Side-chain choices in an antibody designed against a UPF0250 protein

The target is UPF0250 protein SAMN05660831_01950 from Pseudomonadota: MSEEETAFEFPCTFPLKVMGSHDEAFESEVLALVRDHVGEPGEEAIQRRASRNGRYLSLTVTFTATSKAQLDDLYRALNASDRVLMTL

The starting antibody Fv, with its heavy (H:) and light (L:) chains each numbered sequentially, is: VH: QVQLQQSGPRLVRPSQTLSLTCAISGDSIDKEFVGWSWIRQSPSRGLEWLGRTAVGQNLPNEYAVSVKSRITVNPDTSRNQFTLQLNSVTPEDTALYYCAREAFGKPSTYFDYWGQGTLVTVSS VL: QSALTQPASVSGSPGQSITISCTGTSSDVGMGDYITWYQQHPDKAPKVLLYYVSKRISGVSSRFSGSKSGNTASLTISGLQAEDQADYHCSSLIPPSRIVFGGGTKLTVL

Structure prediction before any mutation:
């Protein structure tokens, strides 16, 4: 493995990926958590993909990460949410 | 029981394309919350994750930076299998190649089922 | 070089406890709790033991335990048995989606 694959240099562009049920409650909760930790993402920063069978929603929310602590706090909040079924 | 059965040539010449197939039984390639990956192992570099397809989640493929310019992982849902293509191989690509299922979760992922392994030698 | 550093080898006698370390050379190990441990016997594929630092896979003996302190994760094997002789690998998810492995550790049971 090269050092490039594993190192973060802050600030950086970070594409957060999460999945949950295909409903507005899941999306709203994720976007609220993102807002609280890193600021409001613009609509251009949000990609939505339904799973193959349509039951689940994949959100990619791209933002500028300013520190490791910021990312750690966001990931802990996402992992604590019952609506978030998967984080990458 | 989930089983991953590998097939493909074991000798490939430099500059050619290495192609391997992983057939899945006991599970479906479009299962949600899993990925399907290729991993290789060599004495000099140990285990190296190469790339993943995640059909069930409808995610774009992801590839390791070291091979990104040369690799393609292709799912085939009708045959319930996925392939590795690694272009322009050199002797540095000689390794034991595995396919594996990656369980996606909250908060962590792991490879819970592995193929039997295919030793591929790249040599003139 | 691997982004996760493991000792090349460790050894122990039956009944003893041994610990295998996995140290990040970047922020990925210190960032999150995405460490996974695998056991690999000769001529076999790796078998997952623990994920999320310390969560044991169903069917894995409670003799295997995991922990993390700072940038170092540890696999501890207590009550060492001859069958524990194998290679051990750590891995980490590198958010958002990539995987890296440590270099591996050969455990010898004396």
């Amino acid at each position: 493995m090269s050092e490039e694959e594993t190192a973060f240099e802050f600030p950086c562009t970070f594409p957060l990926k999460v999945m949950g049920s295909h409903d507005e409650a899941f999306e709203s909760e994720v976007l609220a958590l993102v807002r609280d930790h890193v600021g409001e993402p613009g609509e251009e920063a949000i990609q939505r993909r339904a799973s193959r069978n349509g039951r689940y929603l994949s959100l990619t929310v791209t933002f500028t990460a300013t520190s490791k602590a910021q990312l750690d706090d966001l990931y802990r909040a996402l992992n604590a949410s019952d609506r978030v079924l998967m984080t990458l | 029981q989930v089983q991953l059965q590998q097939s493909g040539p074991r000798l490939v010449r430099p500059s050619q394309t290495l192609s391997l197939t992983c057939a899945i039984s006991g599970d479906s390639i479009d299962k949600e919350f899993v990925g399907w990956s290729w991993i290789r192992q060599s004495p000099s570099r140990g285990l190296e994750w190469l790339g993943r397809t995640a059909v069930g989640q409808n995610l774009p493929n992801e590839y390791a930076v070291s091979v990104k310019s040369r690799i393609t992982v292709n799912p085939d849902t009708s045959r319930n299998q996925f392939t590795l293509q690694l272009n322009s191989v050199t002797p540095e690509d000689t390794a034991l190649y595995y396919c594996a299922r990656e369980a996606f979760g909250k908060p962590s992922t792991y490879f819970d089922y592995w193929g039997q392994g295919t030793l591929v030698t790249v040599s003139s | 070089q691997s982004a996760l550093t493991q000792p090349a080898s460790v050894s122990g006698s039956p009944g003893q406890s041994i610990t295998i370390s996995c140290t990040g050379t970047s922020s990925d190990v210190g960032m999150g709790d995405y460490i996974t441990w695998y056991q690999q016997h000769p001529d076999k594929a790796p078998k997952v033991l623990l994920y999320y630092v310390s969560k044991r896979i169903s069917g894995v003996s409670s003799r295997f335990s995991g922990s993390k302190s700072g940038n170092t994760a540890s696999l501890t094997i207590s009550g060492l048995q001859a069958e524990d002789q194998a290679d051990y690998h750590c891995s980490s998810l590198i958010p958002p989606s990539r995987i890296v492995f440590g270099g591996g550790t050969k455990l010898t049971v004396l």

Nothing here is measured in a lab; every structure and every effect is a computer prediction.

What happens if we change N to G at position H:58, in CDR-H2?

Prediction: The mutation is harmless. Asparagine rests against target S51 and hydrogen-bonds to the backbone of target A50. Glycine gives these up but keeps a backbone hydrogen bond to target R49, and a new salt bridge between H:E62 and target K17 may offset the loss. A tie is not carried forward, so the start remains our working design.

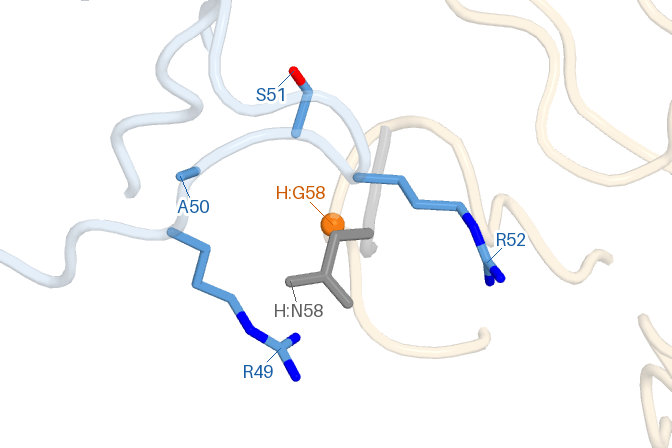
N to G at H:58, with the old side chain gray, the new residue orange, and target R49, A50, S51 and R52 blue. In every panel, a dashed line is a polar contact in that particular model; the text goes by what most predictions agree on, which may be fewer bonds.

What about K to W at position H:106, in CDR-H3?

Prediction: This is very harmful, and lysine stays. It hydrogen-bonds to the target backbone at N79, S81 and V84, whereas the tryptophan variant cannot be placed reliably on the target. Lysine's slender chain and charged tip probably suit a cluster of backbone carbonyls that a bulky ring cannot satisfy.

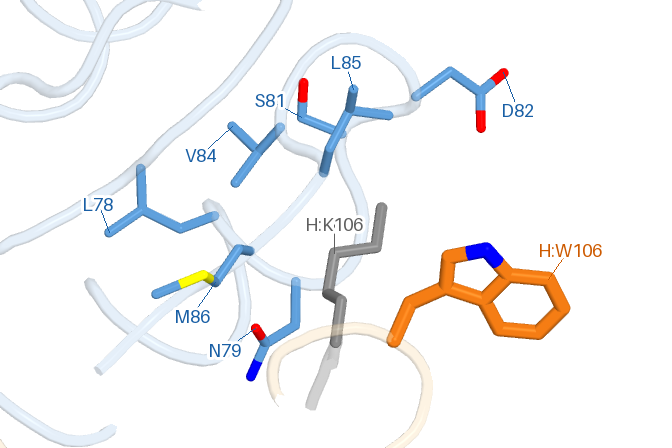
K to W at H:106, overlaid on the earlier design's pose near target N79, S81 and V84.

How does G to S at position H:56, in CDR-H2, fare?

Prediction: It is harmless, and the working design is unchanged. The hydrogen bond to target R52 runs from backbone to backbone, so serine makes it just as glycine does. There appears to be room for a small, uncharged side chain.

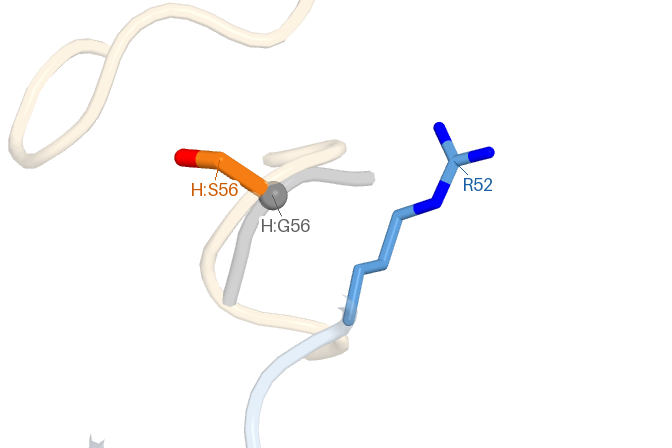
G to S at H:56, beside target R52.

Turning to CDR-L1, what follows from Y to V at position L:34?

Prediction: The swap is harmless but is not kept. Tyrosine lies against Y75 on a target helix, while the shorter valine finds no lasting contact. That pairing of rings seems to contribute little in this design.

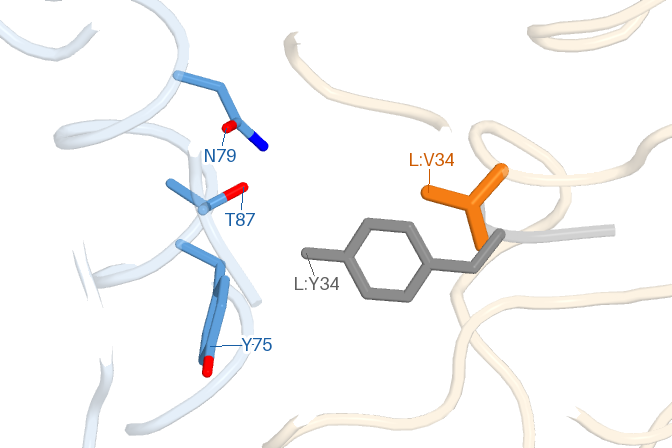
Y to V at L:34, with target Y75, N79 and T87.

In CDR-L3, what do you expect of P to I at position L:95?

Prediction: This variant is harmless too, and proline remains for now. Isoleucine preserves proline's contacts with target F14 and Y75 and also reaches target L71. Covering more of this hydrophobic patch from here brings no evident benefit.

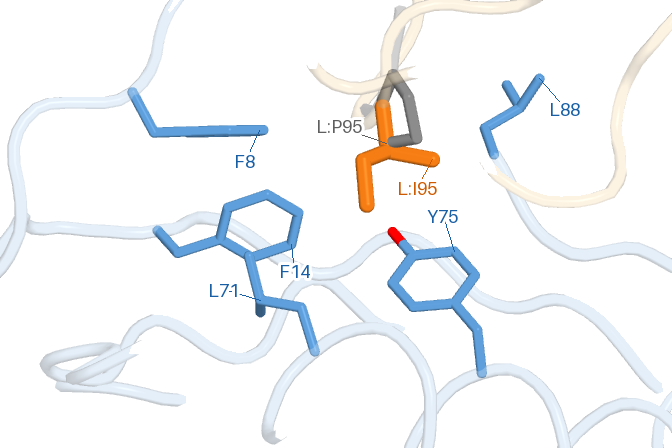
P to I at L:95, with target F14, L71 and Y75.

Further along that loop, what does V to A at position L:100 do?

Prediction: It is harmless, leaving the working design as it is. Valine only grazes target E5 and T6, so presumably little is lost when alanine falls out of contact.

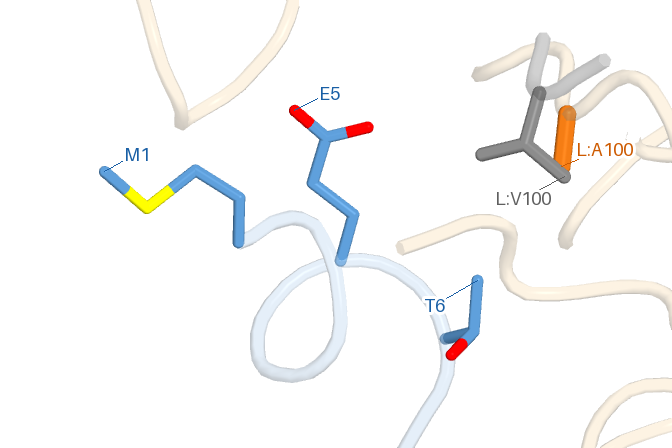
V to A at L:100, near target M1, E5 and T6.

And if the mutation is P to G at position L:95?

Prediction: Glycine is helpful and enters the working design. It gives up proline's packing against target F14 and Y75 and merely brushes target F8, but other residues gain. L:M31 meets target F14, L:Y34 hydrogen-bonds to the backbone of target T87, and L:I94 settles against target E5. Since isoleucine only matches proline, glycine's small size or backbone freedom may be what lets the light-chain loops sit better.

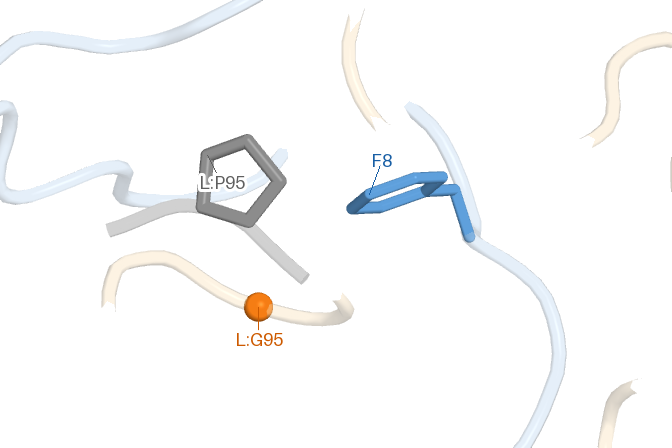
P to G at L:95 near target F8, with the earlier binder overlaid on the variant's pose.

With that glycine in place, how does G to R at position L:30, in CDR-L1, compare?

Prediction: The effect is harmless, and the variant is set aside. Glycine's backbone hydrogen bond to target K68 gives way to an arginine that lies along target Y75, hydrogen-bonding to it and to the backbone of target L88. Meanwhile L:M31 leaves target F8 and F14, so gains and losses may cancel.

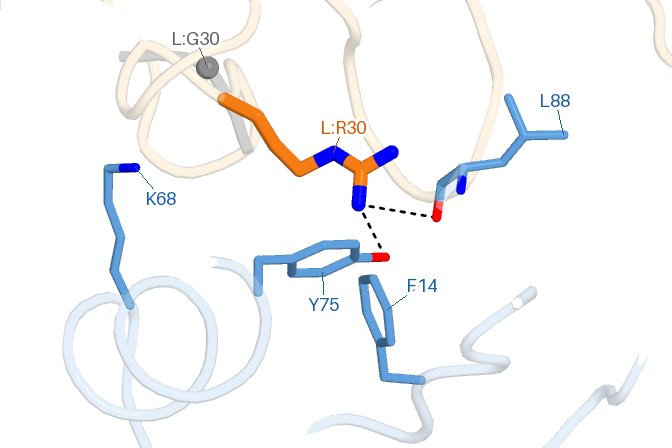
G to R at L:30, with target F14, K68, Y75 and L88.

What of D to E at position L:28, in the same loop?

Prediction: Lengthening the acid is harmless, and aspartate stays. Either residue rests against target K68. Glutamate avoids aspartate's closeness to the like-charged target D72, but any relief may be balanced by losses elsewhere, including a hydrogen bond from L:S97 to target K17.

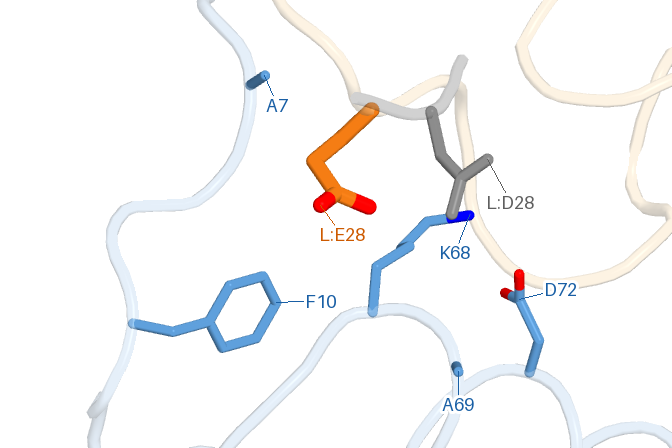
D to E at L:28, with target K68, A69 and D72.

How does the same exchange, D to E at position H:30, play out in CDR-H1?

Prediction: Again it is harmless and is not adopted. Both acids lie against target R52 and form a salt bridge with it. The flexible arginine can apparently accommodate either length.

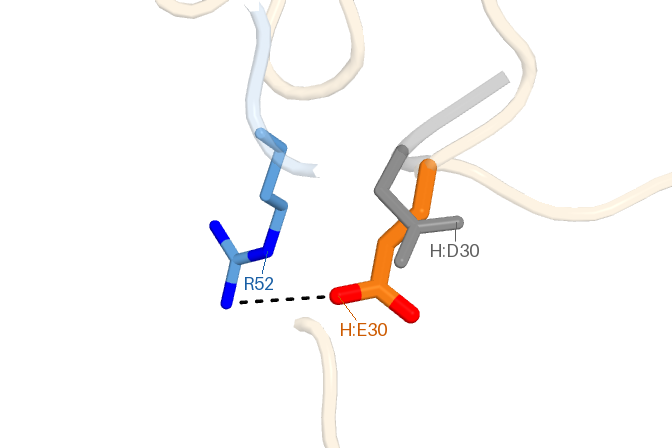
D to E at H:30, beside target R52.

Back in CDR-H3, what comes of G to K at position H:105?

Prediction: This mutation is helpful, and the working design takes it on. Glycine has no stable contact, and lysine only skims target M86. Hydrogen bonds from H:E32 to target S51 and from L:S97 to target K17 actually disappear. The contacts do not explain the gain.

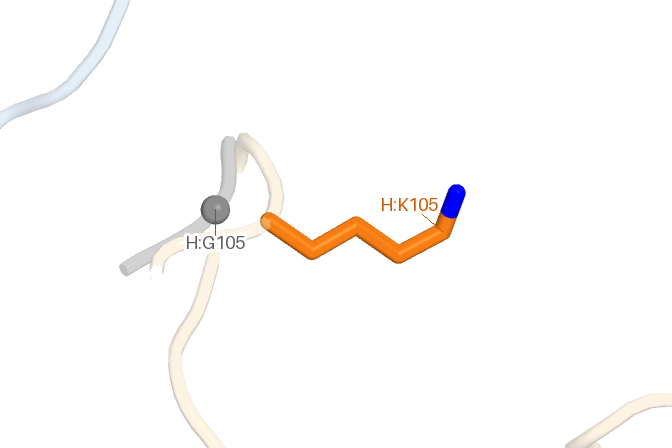
G to K at H:105, with no target residue near enough to be drawn.

Now that H:K105 is present, what does D to E at position L:28 do?

Prediction: It remains harmless, and we keep aspartate. This time glutamate trades the contact with target K68 for one with target A7. The two acids seem interchangeable in both backgrounds.

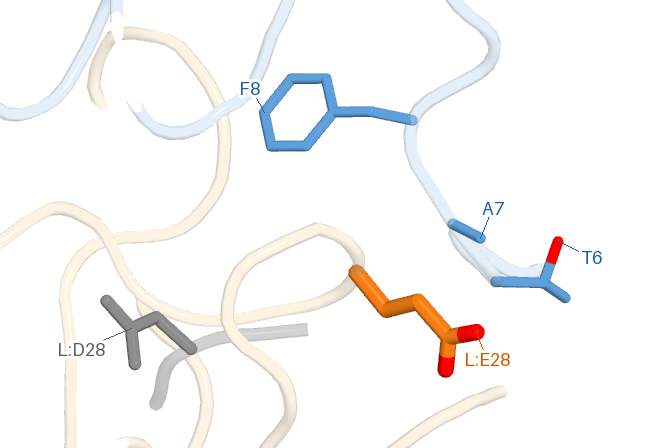
D to E at L:28 near target T6, A7 and F8, with the earlier binder overlaid on the variant's pose.

And what does G to R at position L:30 do in this background?

Prediction: Here it is helpful, and arginine joins the working design. The backbone hydrogen bond moves from target K68 to target D72, and the long side chain lies against target Y75 and L88. The heavy chain adjusts too: H:Q57 gains a backbone hydrogen bond to target S58, while H:G56 loses its bond to target R52. Only H:K105 distinguishes this variant from the earlier arginine variant, which suggests that the value of arginine depends on how the whole antibody is seated.

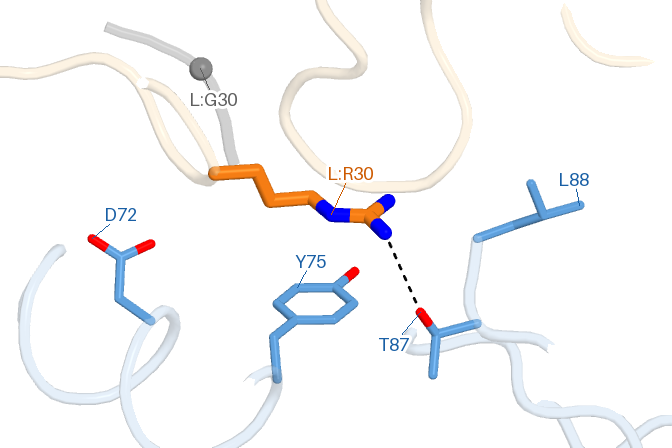
G to R at L:30, with target D72, Y75, T87 and L88.

Staying there, how about R to F at position L:30?

Prediction: Phenylalanine is harmful, so arginine is retained. The packing against target Y75 and L88 and the backbone bond to target D72 all go, leaving a glancing contact with target K68. A hydrophobic ring might seem suited to tyrosine and leucine, but this spot probably calls for arginine's reach and flexibility.

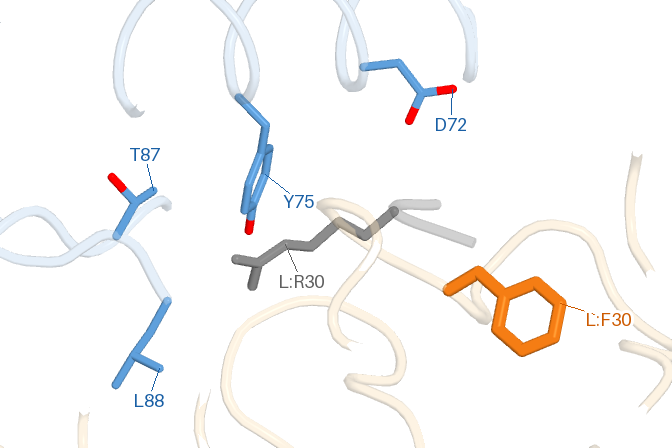
R to F at L:30, with target D72, Y75, T87 and L88.

What would you expect from E to T at position H:32, in CDR-H1?

Prediction: The change is harmless, though not carried forward. Threonine still leans on target Y56 but lacks glutamate's salt bridge to target R55 and hydrogen bond to target N53. Those links may be worth little, or renewed contacts from H:V55 and H:G56 to target R52 may compensate.

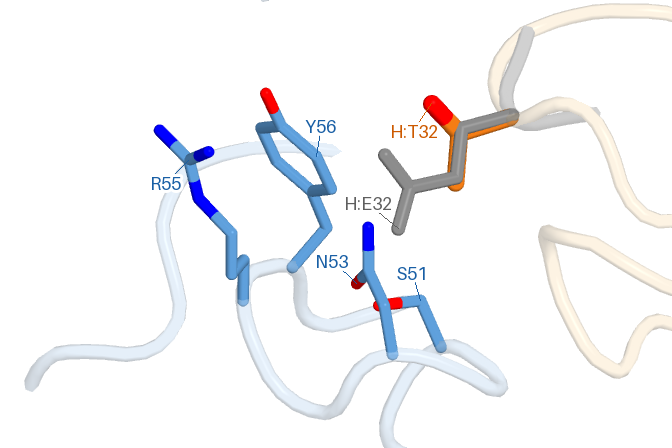
E to T at H:32, with target S51, N53, R55 and Y56.

Next door, what happens with F to L at position H:33?

Prediction: This one is harmful, and phenylalanine keeps its place. Its ring spans target Y56, L85 and M86, while leucine reaches only Y56. H:Q57 and H:N58 also lose their backbone hydrogen bonds to target S58 and R49, respectively. The patch seems to need breadth as well as hydrophobicity.

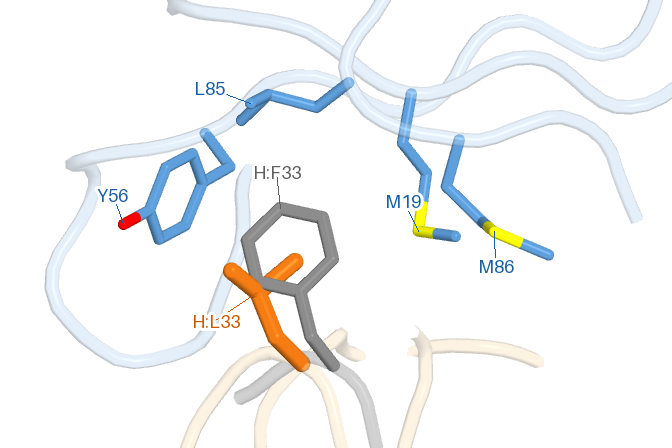
F to L at H:33, with target M19, Y56, L85 and M86.

What is the effect of G to D at position H:56, in CDR-H2?

Prediction: Aspartate is very harmful and is rejected. Glycine lightly touches target S51 and R52, but aspartate holds no steady contact, despite the arginine's opposite charge. The loop changes partners: H:Q57 leaves target M19 and S58 for R49, and the backbone bond of H:N58 moves from target R49 to K17. Serine is tolerated here, albeit in an earlier background, so the likely trouble is aspartate's charge or greater bulk.

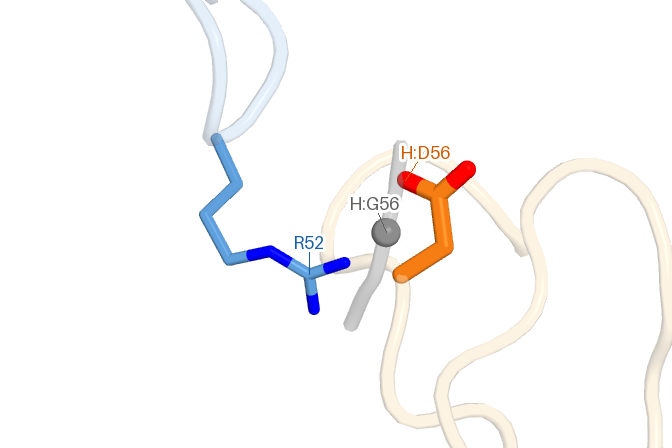
G to D at H:56, beside target R52.

The best design overall combines P to G at position L:95, G to K at position H:105 and G to R at position L:30. It is predicted to be far better than the start, with a confidently modelled interface.

Its sequence is: VH: QVQLQQSGPRLVRPSQTLSLTCAISGDSIDKEFVGWSWIRQSPSRGLEWLGRTAVGQNLPNEYAVSVKSRITVNPDTSRNQFTLQLNSVTPEDTALYYCAREAFKKPSTYFDYWGQGTLVTVSS VL: QSALTQPASVSGSPGQSITISCTGTSSDVRMGDYITWYQQHPDKAPKVLLYYVSKRISGVSSRFSGSKSGNTASLTISGLQAEDQADYHCSSLIGPSRIVFGGGTKLTVL

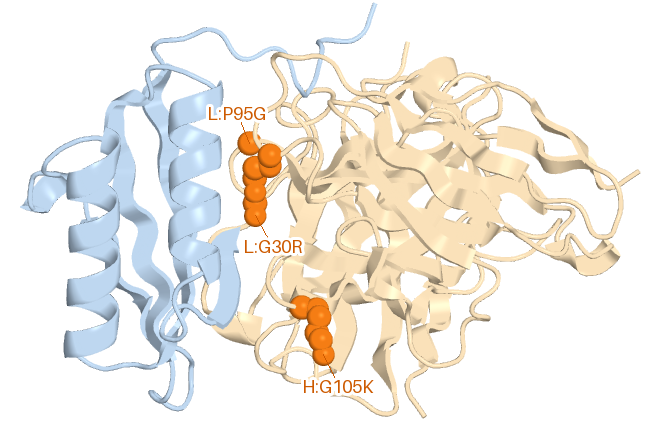
The whole final complex, with the target pale blue, the binder pale orange and the side chains that differ from the start as orange spheres.

So what does this target want from a binder? On the heavy chain, the predictions favor lysine at H:106, bonded to the target backbone at N79, S81 and V84, and a broad aromatic ring at H:33, covering target Y56, L85 and M86. They favor a small, uncharged residue at H:56, and lysine over glycine at H:105 for reasons the contacts leave open.

On the light chain, they favor glycine at L:95 and, once H:K105 is present, arginine at L:30 against target Y75 and L88. In that arrangement L:V29 occupies the hydrophobic patch of target F8, F14, L71 and Y75, though no variant tests it directly. There is more latitude at H:30, H:32, H:58, L:28, L:34 and L:100, at least for the substitutions and backgrounds tried.

The predictions argue most strongly against tryptophan at H:106 and aspartate at H:56, and also against leucine at H:33 and phenylalanine at L:30. They favor judging each side chain within the whole design, since an added contact need not help, and a mutation that is harmless in one background can be helpful in another.